Biochemist: The target is an XRE family transcriptional regulator from the Terrabacteria group: MKSYNEIIRELREDNDKTQKEIADYLGTTQQVYSRYEKGENEMPIRHIISLCKYYNVSSDYILGLTSKL

The starting antibody Fv is: VH: QVQLVESGGGVVQPGRSLRLSCAASGFDFSVVKMHWVRQAPGKGLEWVAVIRTVNNDPSYIESVKGRFTISRDNSKNTLYLQMNSLRVEDTAVYYCALNISLYSERSQNWGQGTLVTVSS VL: DVVMTQSPLSLAVTLGQPASISCRSTQSLELDDGTIFLNWFQQRPGQSPRRLIYKVSERDSGVPDRFSGSESGTDFTLKISRVEAEDVGLYYCMQDFKTPYTFGQGTKVEIK

The two are predicted to dock like this:
């Protein structure tokens, strides 16, 4: 089962978004966002919620609790 | 085992239409962007179109815009290319592909291709 | 659109000798995180293409280490350190920095 940091990376790539574009949406820097995708920092729940809204996907998908988009 | 199988190619006259299909199996089709790439006989590769995941957002090369439509049916694990107003220069082998524009940690795959010949 | 220009378009190489293929982009392929979106593909006669190298220099799984890639600005190079008979075919650079994604014209490698 994929970790959430792999899932958000693949979701971004498959929708042709840059890390800077996502970081801007979240109100953070590209460098901070990059560390979330690498699993170096744990993403706060507020950002997980924001990504669910941005991509229009369930939290279960982003958290790796389902493989269904 | 990932498989991509194209079908629907054939010989048609200019101005006619064809619909290509790409049957996918062995992976989670709905969560990856999918591509069509073509290769005219004796020529190089030309990327044609992509369909993305969230909103099925497409992009195309300029020469096919307004004539070709990429689409997907996630319930059937099938990618489509509807080709209208075909021209002689659309003659090519058409490949469907996944992960060709992604980094190495995801395996790429190509189908065997299907030949479209547009001639009078 | 980003234009990719390859040279040479045809290359005849003696078995066991090195080969070098160049590719030039009309613009930078580098994102703000330093990632450079340039790939190399191989197509053997009668086969579908396969990716050899991504991100300029990273070999795909199962690709022999005789294949290597490098860059200098918008100039990119694929090198084969010792050409083998199985290396005959077409080679393409491809940018995936932005749509429309674009390939170079291709380089035909053959044994002389």
């Amino acid at each position: 089962m994929k970790s959430y940091n792999e899932i958000i990376r693949e979701l971004r790539e498959d929708n042709d978004k840059t890390q800077k574009e996502i970081a801007d949406y979240l109100g953070t820097t590209q460098q901070v966002y990059s560390r979330y995708e690498k699993g170096e920092n744990e993403m706060p729940i507020r950002h997980i919620i924001s990504l669910c809204k941005y991509y229009n996907v369930s939290s279960d998908y982003i958290l790796g609790l389902t493989s269904k988009l | 085992q990932v498989q991509l199988v194209e079908s629907g190619g054939g010989v048609v006259q200019p101005g006619r239409s064809l619909r290509l299909s790409c049957a996918a199996s062995g992976f989670d089709f709905s969560v990856v962007k999918m591509h069509w790439v073509r290769q005219a006989p004796g020529k190089g590769l030309e990327w044609v179109a992509v369909i993305r995941t969230v909103n099925n957002d497409p992009s195309y090369i300029e020469s096919v815009k307004g004539r070709f439509t990429i689409s997907r049916d996630n319930s059937k694990n099938t990618l489509y290319l509807q080709m209208n107003s075909l021209r002689v220069e659309d003659t090519a082998v058409y490949y469907c592909a996944l992960n060709i524009s992604l980094y190495s940690e995801r395996s790429q795959n190509w189908g065997q291709g299907t030949l479209v010949t547009v001639s009078s | 659109d980003v234009v990719m220009t390859q040279s040479p378009l045809s290359l005849a190489v003696t078995l066991g000798q090195p080969a070098s293929i160049s590719c030039r982009s009309t613009q930078s392929l580098e994102l703000d995180d330093g990632t450079i979106f340039l790939n190399w593909f191989q197509q053997r006669p009668g086969q579908s293409p396969r990716r050899l190298i991504y991100k300029v220099s990273e070999r795909d799984s199962g690709v022999p280490d005789r294949f290597s890639g490098s860059e200098s600005g918008t100039d990119f190079t694929l090198k084969i350190s010792r050409v083998e008979a199985e290396d005959v075919g077409l080679y393409y650079c491809m940018q995936d920095f932005k749509t429309p994604y674009t390939f170079g014209q291709g380089t035909k490698v053959e044994i002389k």

How does it sit?

Structural biologist: All structures and binding effects here are computed, not measured. Numbering runs sequentially along each chain, and residues without a VH or VL label are the target's. The Fv covers a helix end and the following loop. VH Arg106 pairs with Glu10 and Asp14, VH Lys33 and VH Arg52 pair with Asp16, and VH Thr53 and VH Val54 hydrogen-bond to Asn15.

Biochemist: Is binding lost with VH valine 32 to methionine plus VH arginine 106 to alanine?

Structural biologist: Yes, predicted binding declines sharply, and no reliable pose emerges. VH Val32 only grazes Asp14, whereas VH Arg106 in CDR-H3 makes salt bridges that alanine cannot. Losing those is the likelier cause, though the replacements come together.

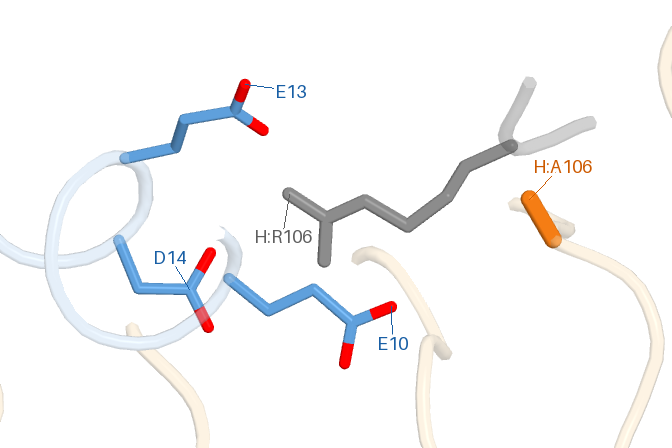
VH arginine 106 to alanine near Glu10 and Asp14, with the old side chain gray, the new orange and target residues blue. The close-ups each come from a single predicted structure, whose polar contacts are dashed; the discussion ignores those that don't recur across predictions.

Biochemist: Evaluate VH arginine 52 to lysine with VH tyrosine 103 to phenylalanine: better, worse or equivalent?

Structural biologist: A much worse predicted binder, with no dependable placement. VH Arg52 in CDR-H2 lies against Asn15 and pairs with Asp16, while VH Tyr103 touches Glu13. Lysine keeps the charge but lacks the flat guanidinium, and phenylalanine drops a hydroxyl; either could matter.

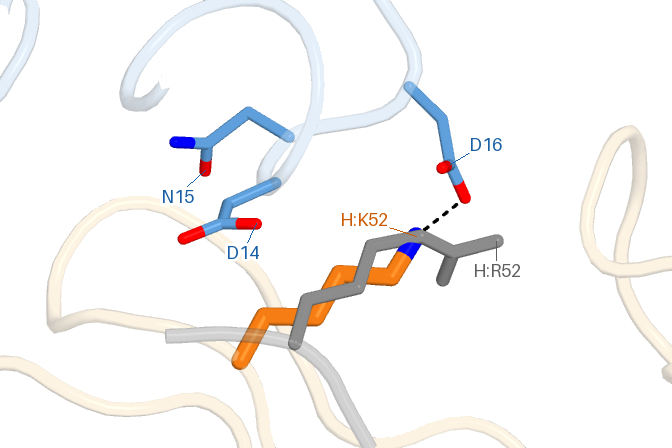
VH arginine 52 to lysine, beside Asn15 and Asp16.

Biochemist: Does the candidate with VH leucine 102 to isoleucine and VL phenylalanine 97 to isoleucine hold on more tightly?

Structural biologist: Seemingly yes, in the model, and it becomes the template. VH Leu102 brushes Glu13 and Asp14, but neither new isoleucine touches the target consistently, nor does VL Phe97. The contacts don't explain the gain.

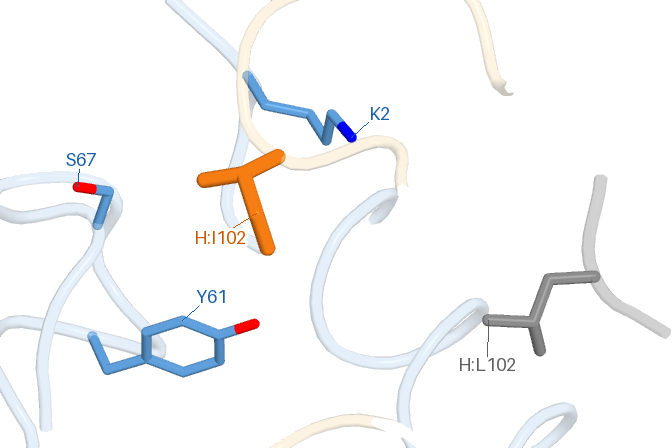
VH leucine 102 to isoleucine, with Lys2, Tyr61 and Ser67.

Biochemist: What are VH threonine 53 to glutamine and VL aspartate 32 to leucine likely to do to binding?

Structural biologist: Likely diminish it greatly; the model finds no convincing pose. VH Thr53 hydrogen-bonds to Asn15, and VL Asp32 in CDR-L1 to the backbone of Gln19 and Lys20. Glutamine may be too long, and leucine's side chain cannot accept hydrogen bonds.

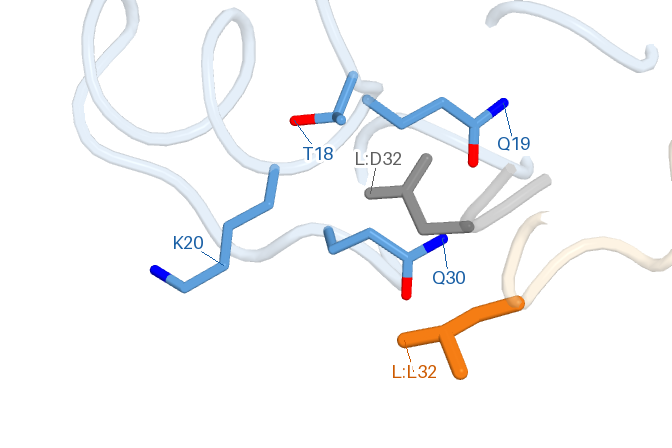
VL aspartate 32 to leucine, among Thr18, Gln19, Lys20 and Gln30.

Biochemist: Rank VH serine 101 to leucine plus VL leucine 31 to tyrosine against the template.

Structural biologist: The template is predicted to bind far more strongly. VL Tyr31 rests on Thr18 as the leucine does, but VH Leu101 gives up serine's hydrogen bond to Glu10. That missing hydroxyl may contribute.

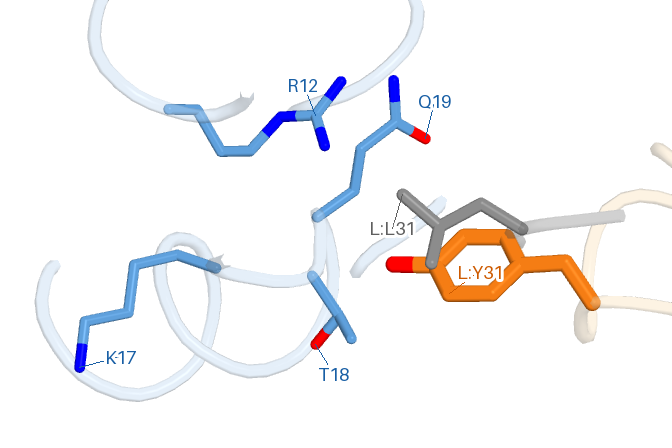
VL leucine 31 to tyrosine, next to Thr18.

Biochemist: Is binding lost with VH valine 31 to tyrosine and VH arginine 106 to histidine?

Structural biologist: Yes, computed binding falls steeply, leaving no trustworthy pose. VH Val31 in CDR-H1 nestles against Tyr61 and Leu69, where a ring might crowd. Histidine, short and mostly neutral, is a poor substitute in VH Arg106's salt bridge to Asp14.

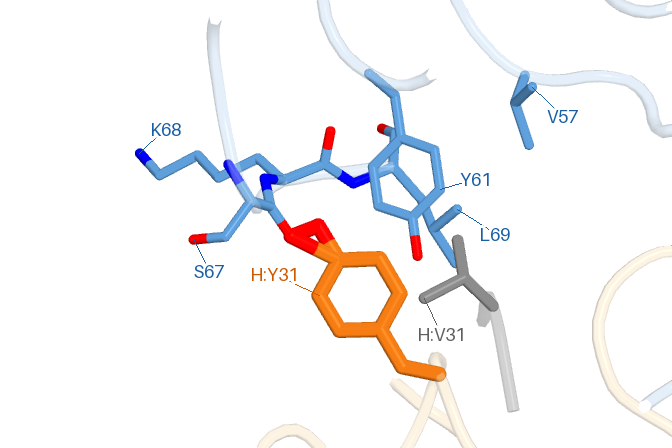
VH valine 31 to tyrosine, near Tyr61 and Leu69.

Biochemist: How do you evaluate VH arginine 52 to glycine with VL phenylalanine 37 to leucine?

Structural biologist: A far worse binder by prediction, and its position is unresolved. Glycine removes the side chain serving Asn15 and Asp16, while leucine replaces a ring lying on Glu13. I suspect the arginine, without being able to separate them.

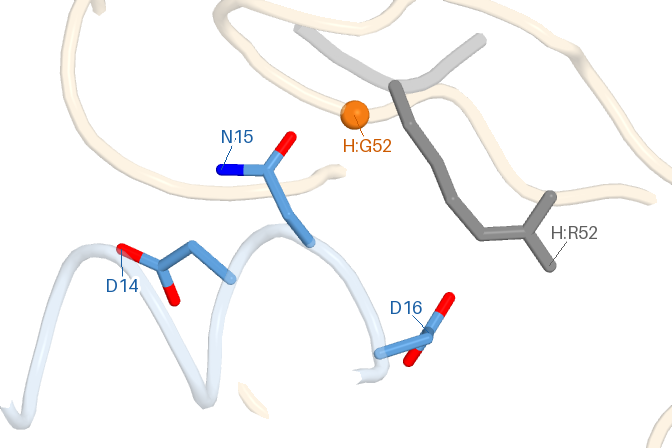
VH arginine 52 to glycine, by Asn15 and Asp16.

Biochemist: Does VH arginine 106 to histidine, alone, give a tighter hold?

Structural biologist: Seemingly not; the predicted grip loosens drastically, with no credible pose. This replacement is therefore damaging by itself, probably because Asp14 needs a long, positively charged partner.

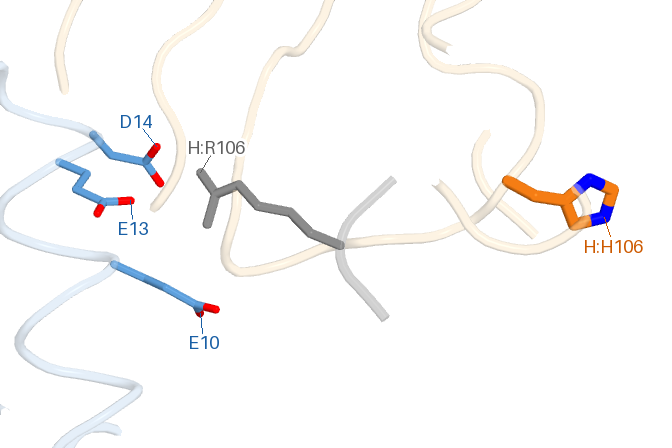
VH arginine 106 to histidine, facing Glu10, Glu13 and Asp14.

Biochemist: What's the likely effect of VH arginine 52 to tryptophan with VH threonine 53 to tyrosine?

Structural biologist: Binding is predicted to weaken. VH Trp52 still touches Asn15 but forfeits the Asp16 salt bridge. VH Tyr53 trades hydrogen bonding with Asn15 for a bond to Asp14 and contact with Leu11. The Fv shifts and VH Arg106 loses Asp14, so the new contacts apparently cannot compensate.

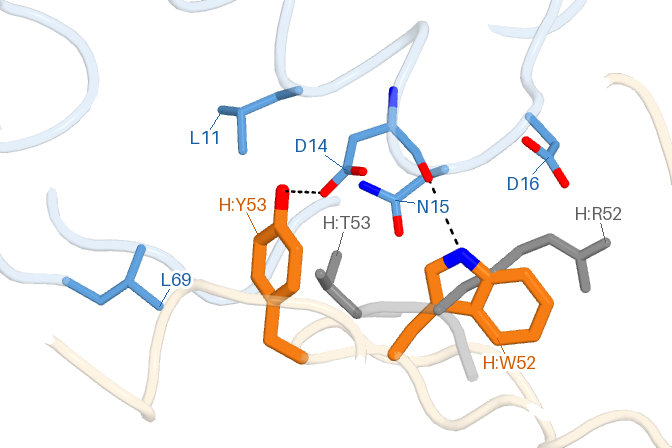
VH arginine 52 to tryptophan and VH threonine 53 to tyrosine, around Leu11, Asp14, Asn15 and Asp16.

Biochemist: Which binds more strongly, VH serine 101 to glutamine or the template?

Structural biologist: The template, in the prediction. Serine hydrogen-bonds to Glu10, while glutamine merely skims Asp16. With the earlier leucine, this suggests that the site needs a small side chain as well as polarity.

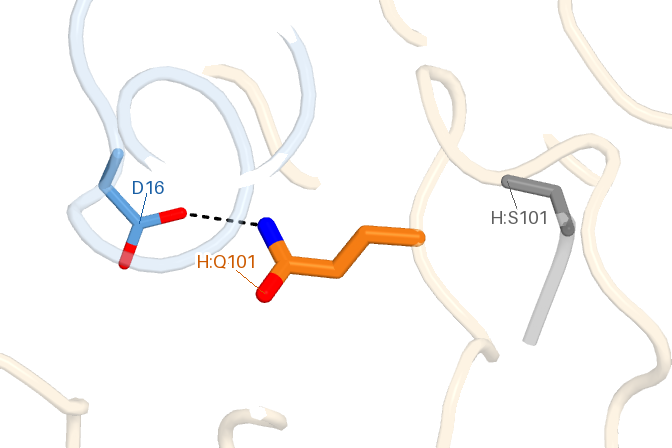
VH serine 101 to glutamine, with Asp16.

Biochemist: Is binding lost with VH aspartate 28 to serine and VL aspartate 33 to glutamate?

Structural biologist: Yes, expected binding drops heavily, and the pose is uncertain. VH Asp28 hardly reaches Ser67 and Lys68. VL Asp33 pairs with Arg12 close to Glu13 and Glu37, so a longer acid might meet more repulsion, though neither replacement is isolated.

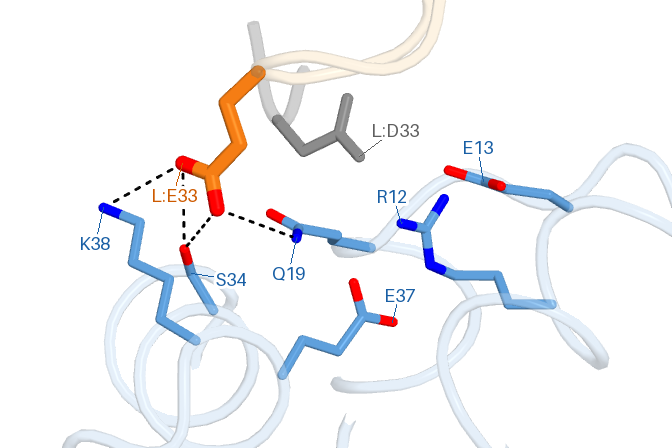
VL aspartate 33 to glutamate, near Arg12, Glu13 and Glu37.

Biochemist: Evaluate VH arginine 106 to lysine together with VL leucine 31 to aspartate.

Structural biologist: A worse predicted binder. VL Asp31 exchanges packing on Thr18 for a salt bridge with Arg12, but VH Lys106 fails to keep Asp14. Positive charge alone seems insufficient to hold that contact.

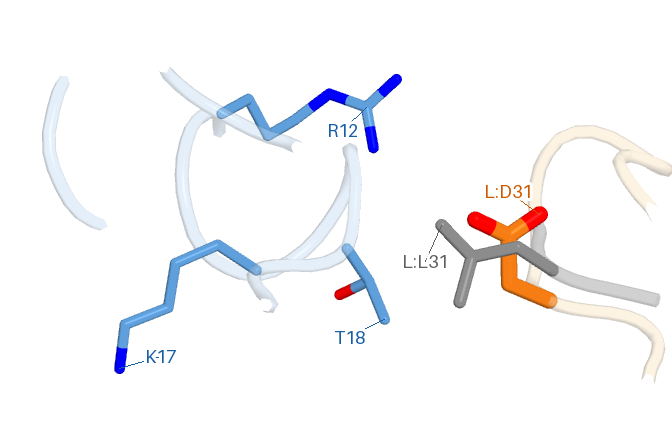
VL leucine 31 to aspartate, beside Arg12 and Thr18.

Biochemist: Does VH asparagine 55 to isoleucine hold the target more tightly?

Structural biologist: Seemingly yes, as computed, making it the new template. This CDR-H2 asparagine has no lasting contact, whereas isoleucine packs against Asn15, Lys17 and Tyr55, and its backbone hydrogen-bonds to Asn15. The pose shifts, bringing VH Val54 onto Leu69 and costing VL Asp32 its bonds to Gln19 and Lys20. Burying more nonpolar surface probably outweighs that loss.

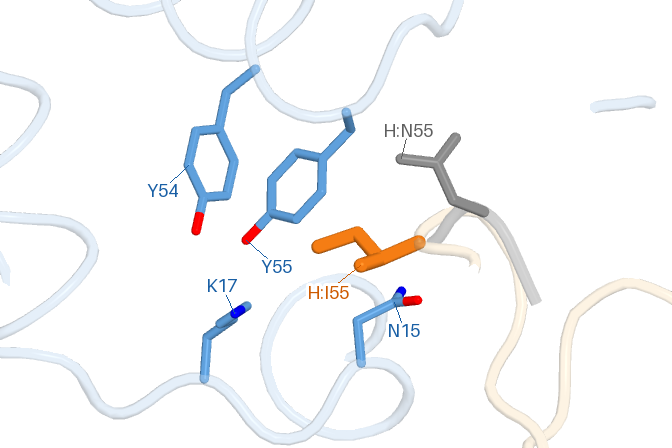
VH asparagine 55 to isoleucine, with Asn15, Lys17, Tyr54 and Tyr55.

Biochemist: What are VH methionine 34 to alanine and VL phenylalanine 37 to arginine likely to do?

Structural biologist: They are expected to enhance binding, and both enter the template. Neither old residue contacts the target steadily here, nor does the alanine, and VL Arg37 actually approaches the like-charged Arg12. The benefit may be indirect: VH Ile55 now reaches Tyr54, and VH Glu105 pairs with Lys2.

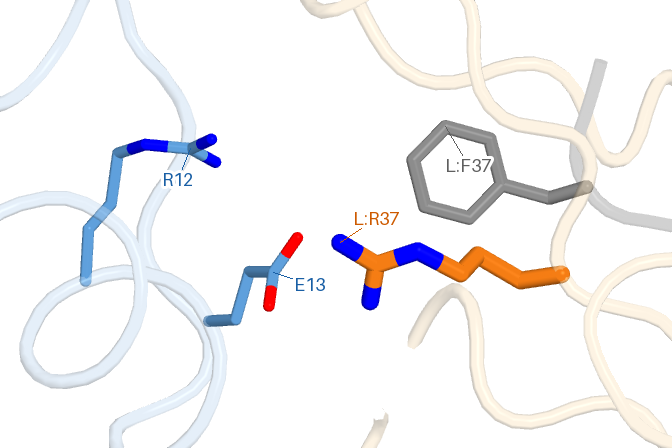
VL phenylalanine 37 to arginine, near Arg12 and Glu13.

Biochemist: Rank VH arginine 106 to isoleucine plus VL aspartate 33 to tryptophan against the template.

Structural biologist: The template's modelled binding is much stronger. Isoleucine abandons the salt bridges to Glu10 and Asp14, and tryptophan leaves Arg12 to lie on Gln30 and Gln31. VH Val54 also loses Leu11 and Val57. Hydrophobic bulk seems a poor exchange for these charge pairs.

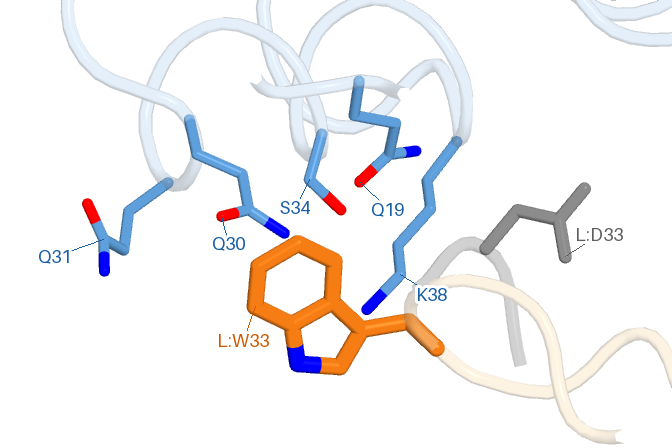
VL aspartate 33 to tryptophan, with Gln19, Gln30 and Gln31.

Biochemist: Is binding lost with VL aspartate 32 to glutamate and VL aspartate 33 to arginine?

Structural biologist: Yes, predicted binding declines. VL Glu32 takes over the Arg12 salt bridge, but sits near Glu13 and Glu37 and lacks the bonds to Gln19 and Lys20 that aspartate again makes in this template. VL Arg33 finds no stable partner. Short acids appear to suit this loop better.

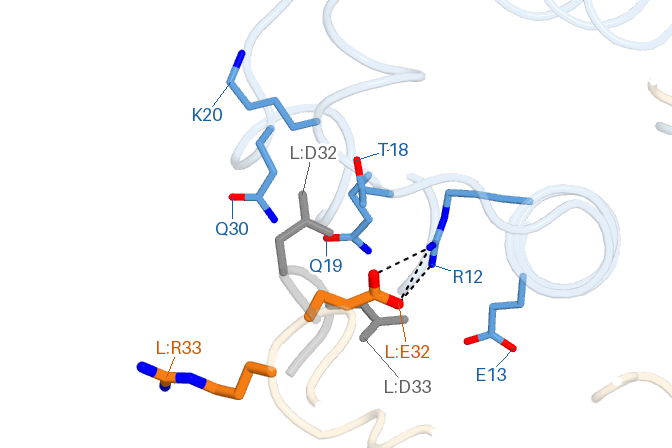
VL aspartate 32 to glutamate and VL aspartate 33 to arginine, around Arg12, Gln19 and Lys20.

Biochemist: Evaluate VH valine 31 to isoleucine: better, worse or equivalent?

Structural biologist: Equivalent in the prediction, so the template stays. Both side chains rest on Leu69, and the extra carbon finds no new partner. VH Arg106 loses its Glu10 salt bridge at little apparent cost.

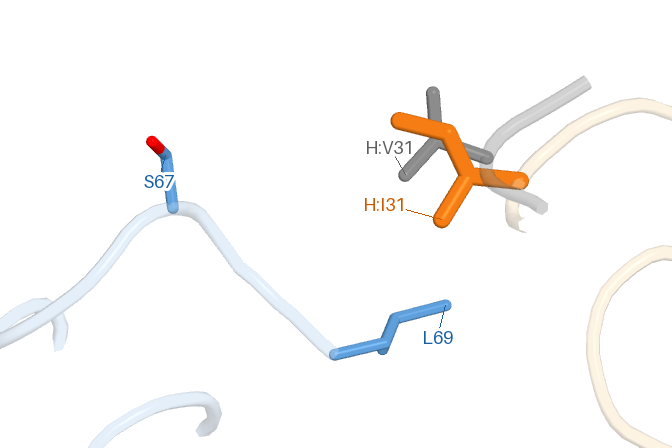
VH valine 31 to isoleucine, beside Ser67 and Leu69.

Biochemist: Which design comes out best overall?

Structural biologist: The one carrying VH Ala34, VH Ile55, VH Ile102, VL Arg37 and VL Ile97. It has a confidently modelled interface and is predicted to bind far better than the start: VH: QVQLVESGGGVVQPGRSLRLSCAASGFDFSVVKAHWVRQAPGKGLEWVAVIRTVINDPSYIESVKGRFTISRDNSKNTLYLQMNSLRVEDTAVYYCALNISIYSERSQNWGQGTLVTVSS VL: DVVMTQSPLSLAVTLGQPASISCRSTQSLELDDGTIRLNWFQQRPGQSPRRLIYKVSERDSGVPDRFSGSESGTDFTLKISRVEAEDVGLYYCMQDIKTPYTFGQGTKVEIK

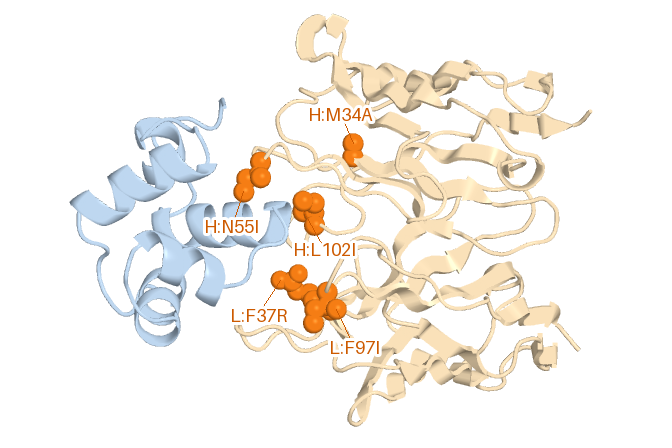
The final complex, with the target pale blue, the binder pale orange and side chains differing from the start as orange spheres.

Biochemist: What does this target want from a binder?

Structural biologist: The predictions favor positive side chains facing its acids: VH Arg106 at Asp14 and Glu10, and VH Lys33 and VH Arg52 at Asp16. They favor small hydroxyl residues at VH 53, bonding to Asn15, and at VH 101. Branched hydrophobic residues suit the neighboring surface, with VH Val54 on Leu11, Val57 and Leu69, VH Ile55 on Tyr54 and Tyr55, and valine or isoleucine at VH 31. Short acids fit CDR-L1, with VL Asp32 at the Gln19 and Lys20 backbone and VL Asp33 at Arg12.

They argue against enlarging VH Ser101, replacing VH Arg106 or VH Arg52 even with lysine, and lengthening or neutralizing those aspartates. Only the cautions on VH 101 and VH 106 have support from single replacements; the rest come from pairs.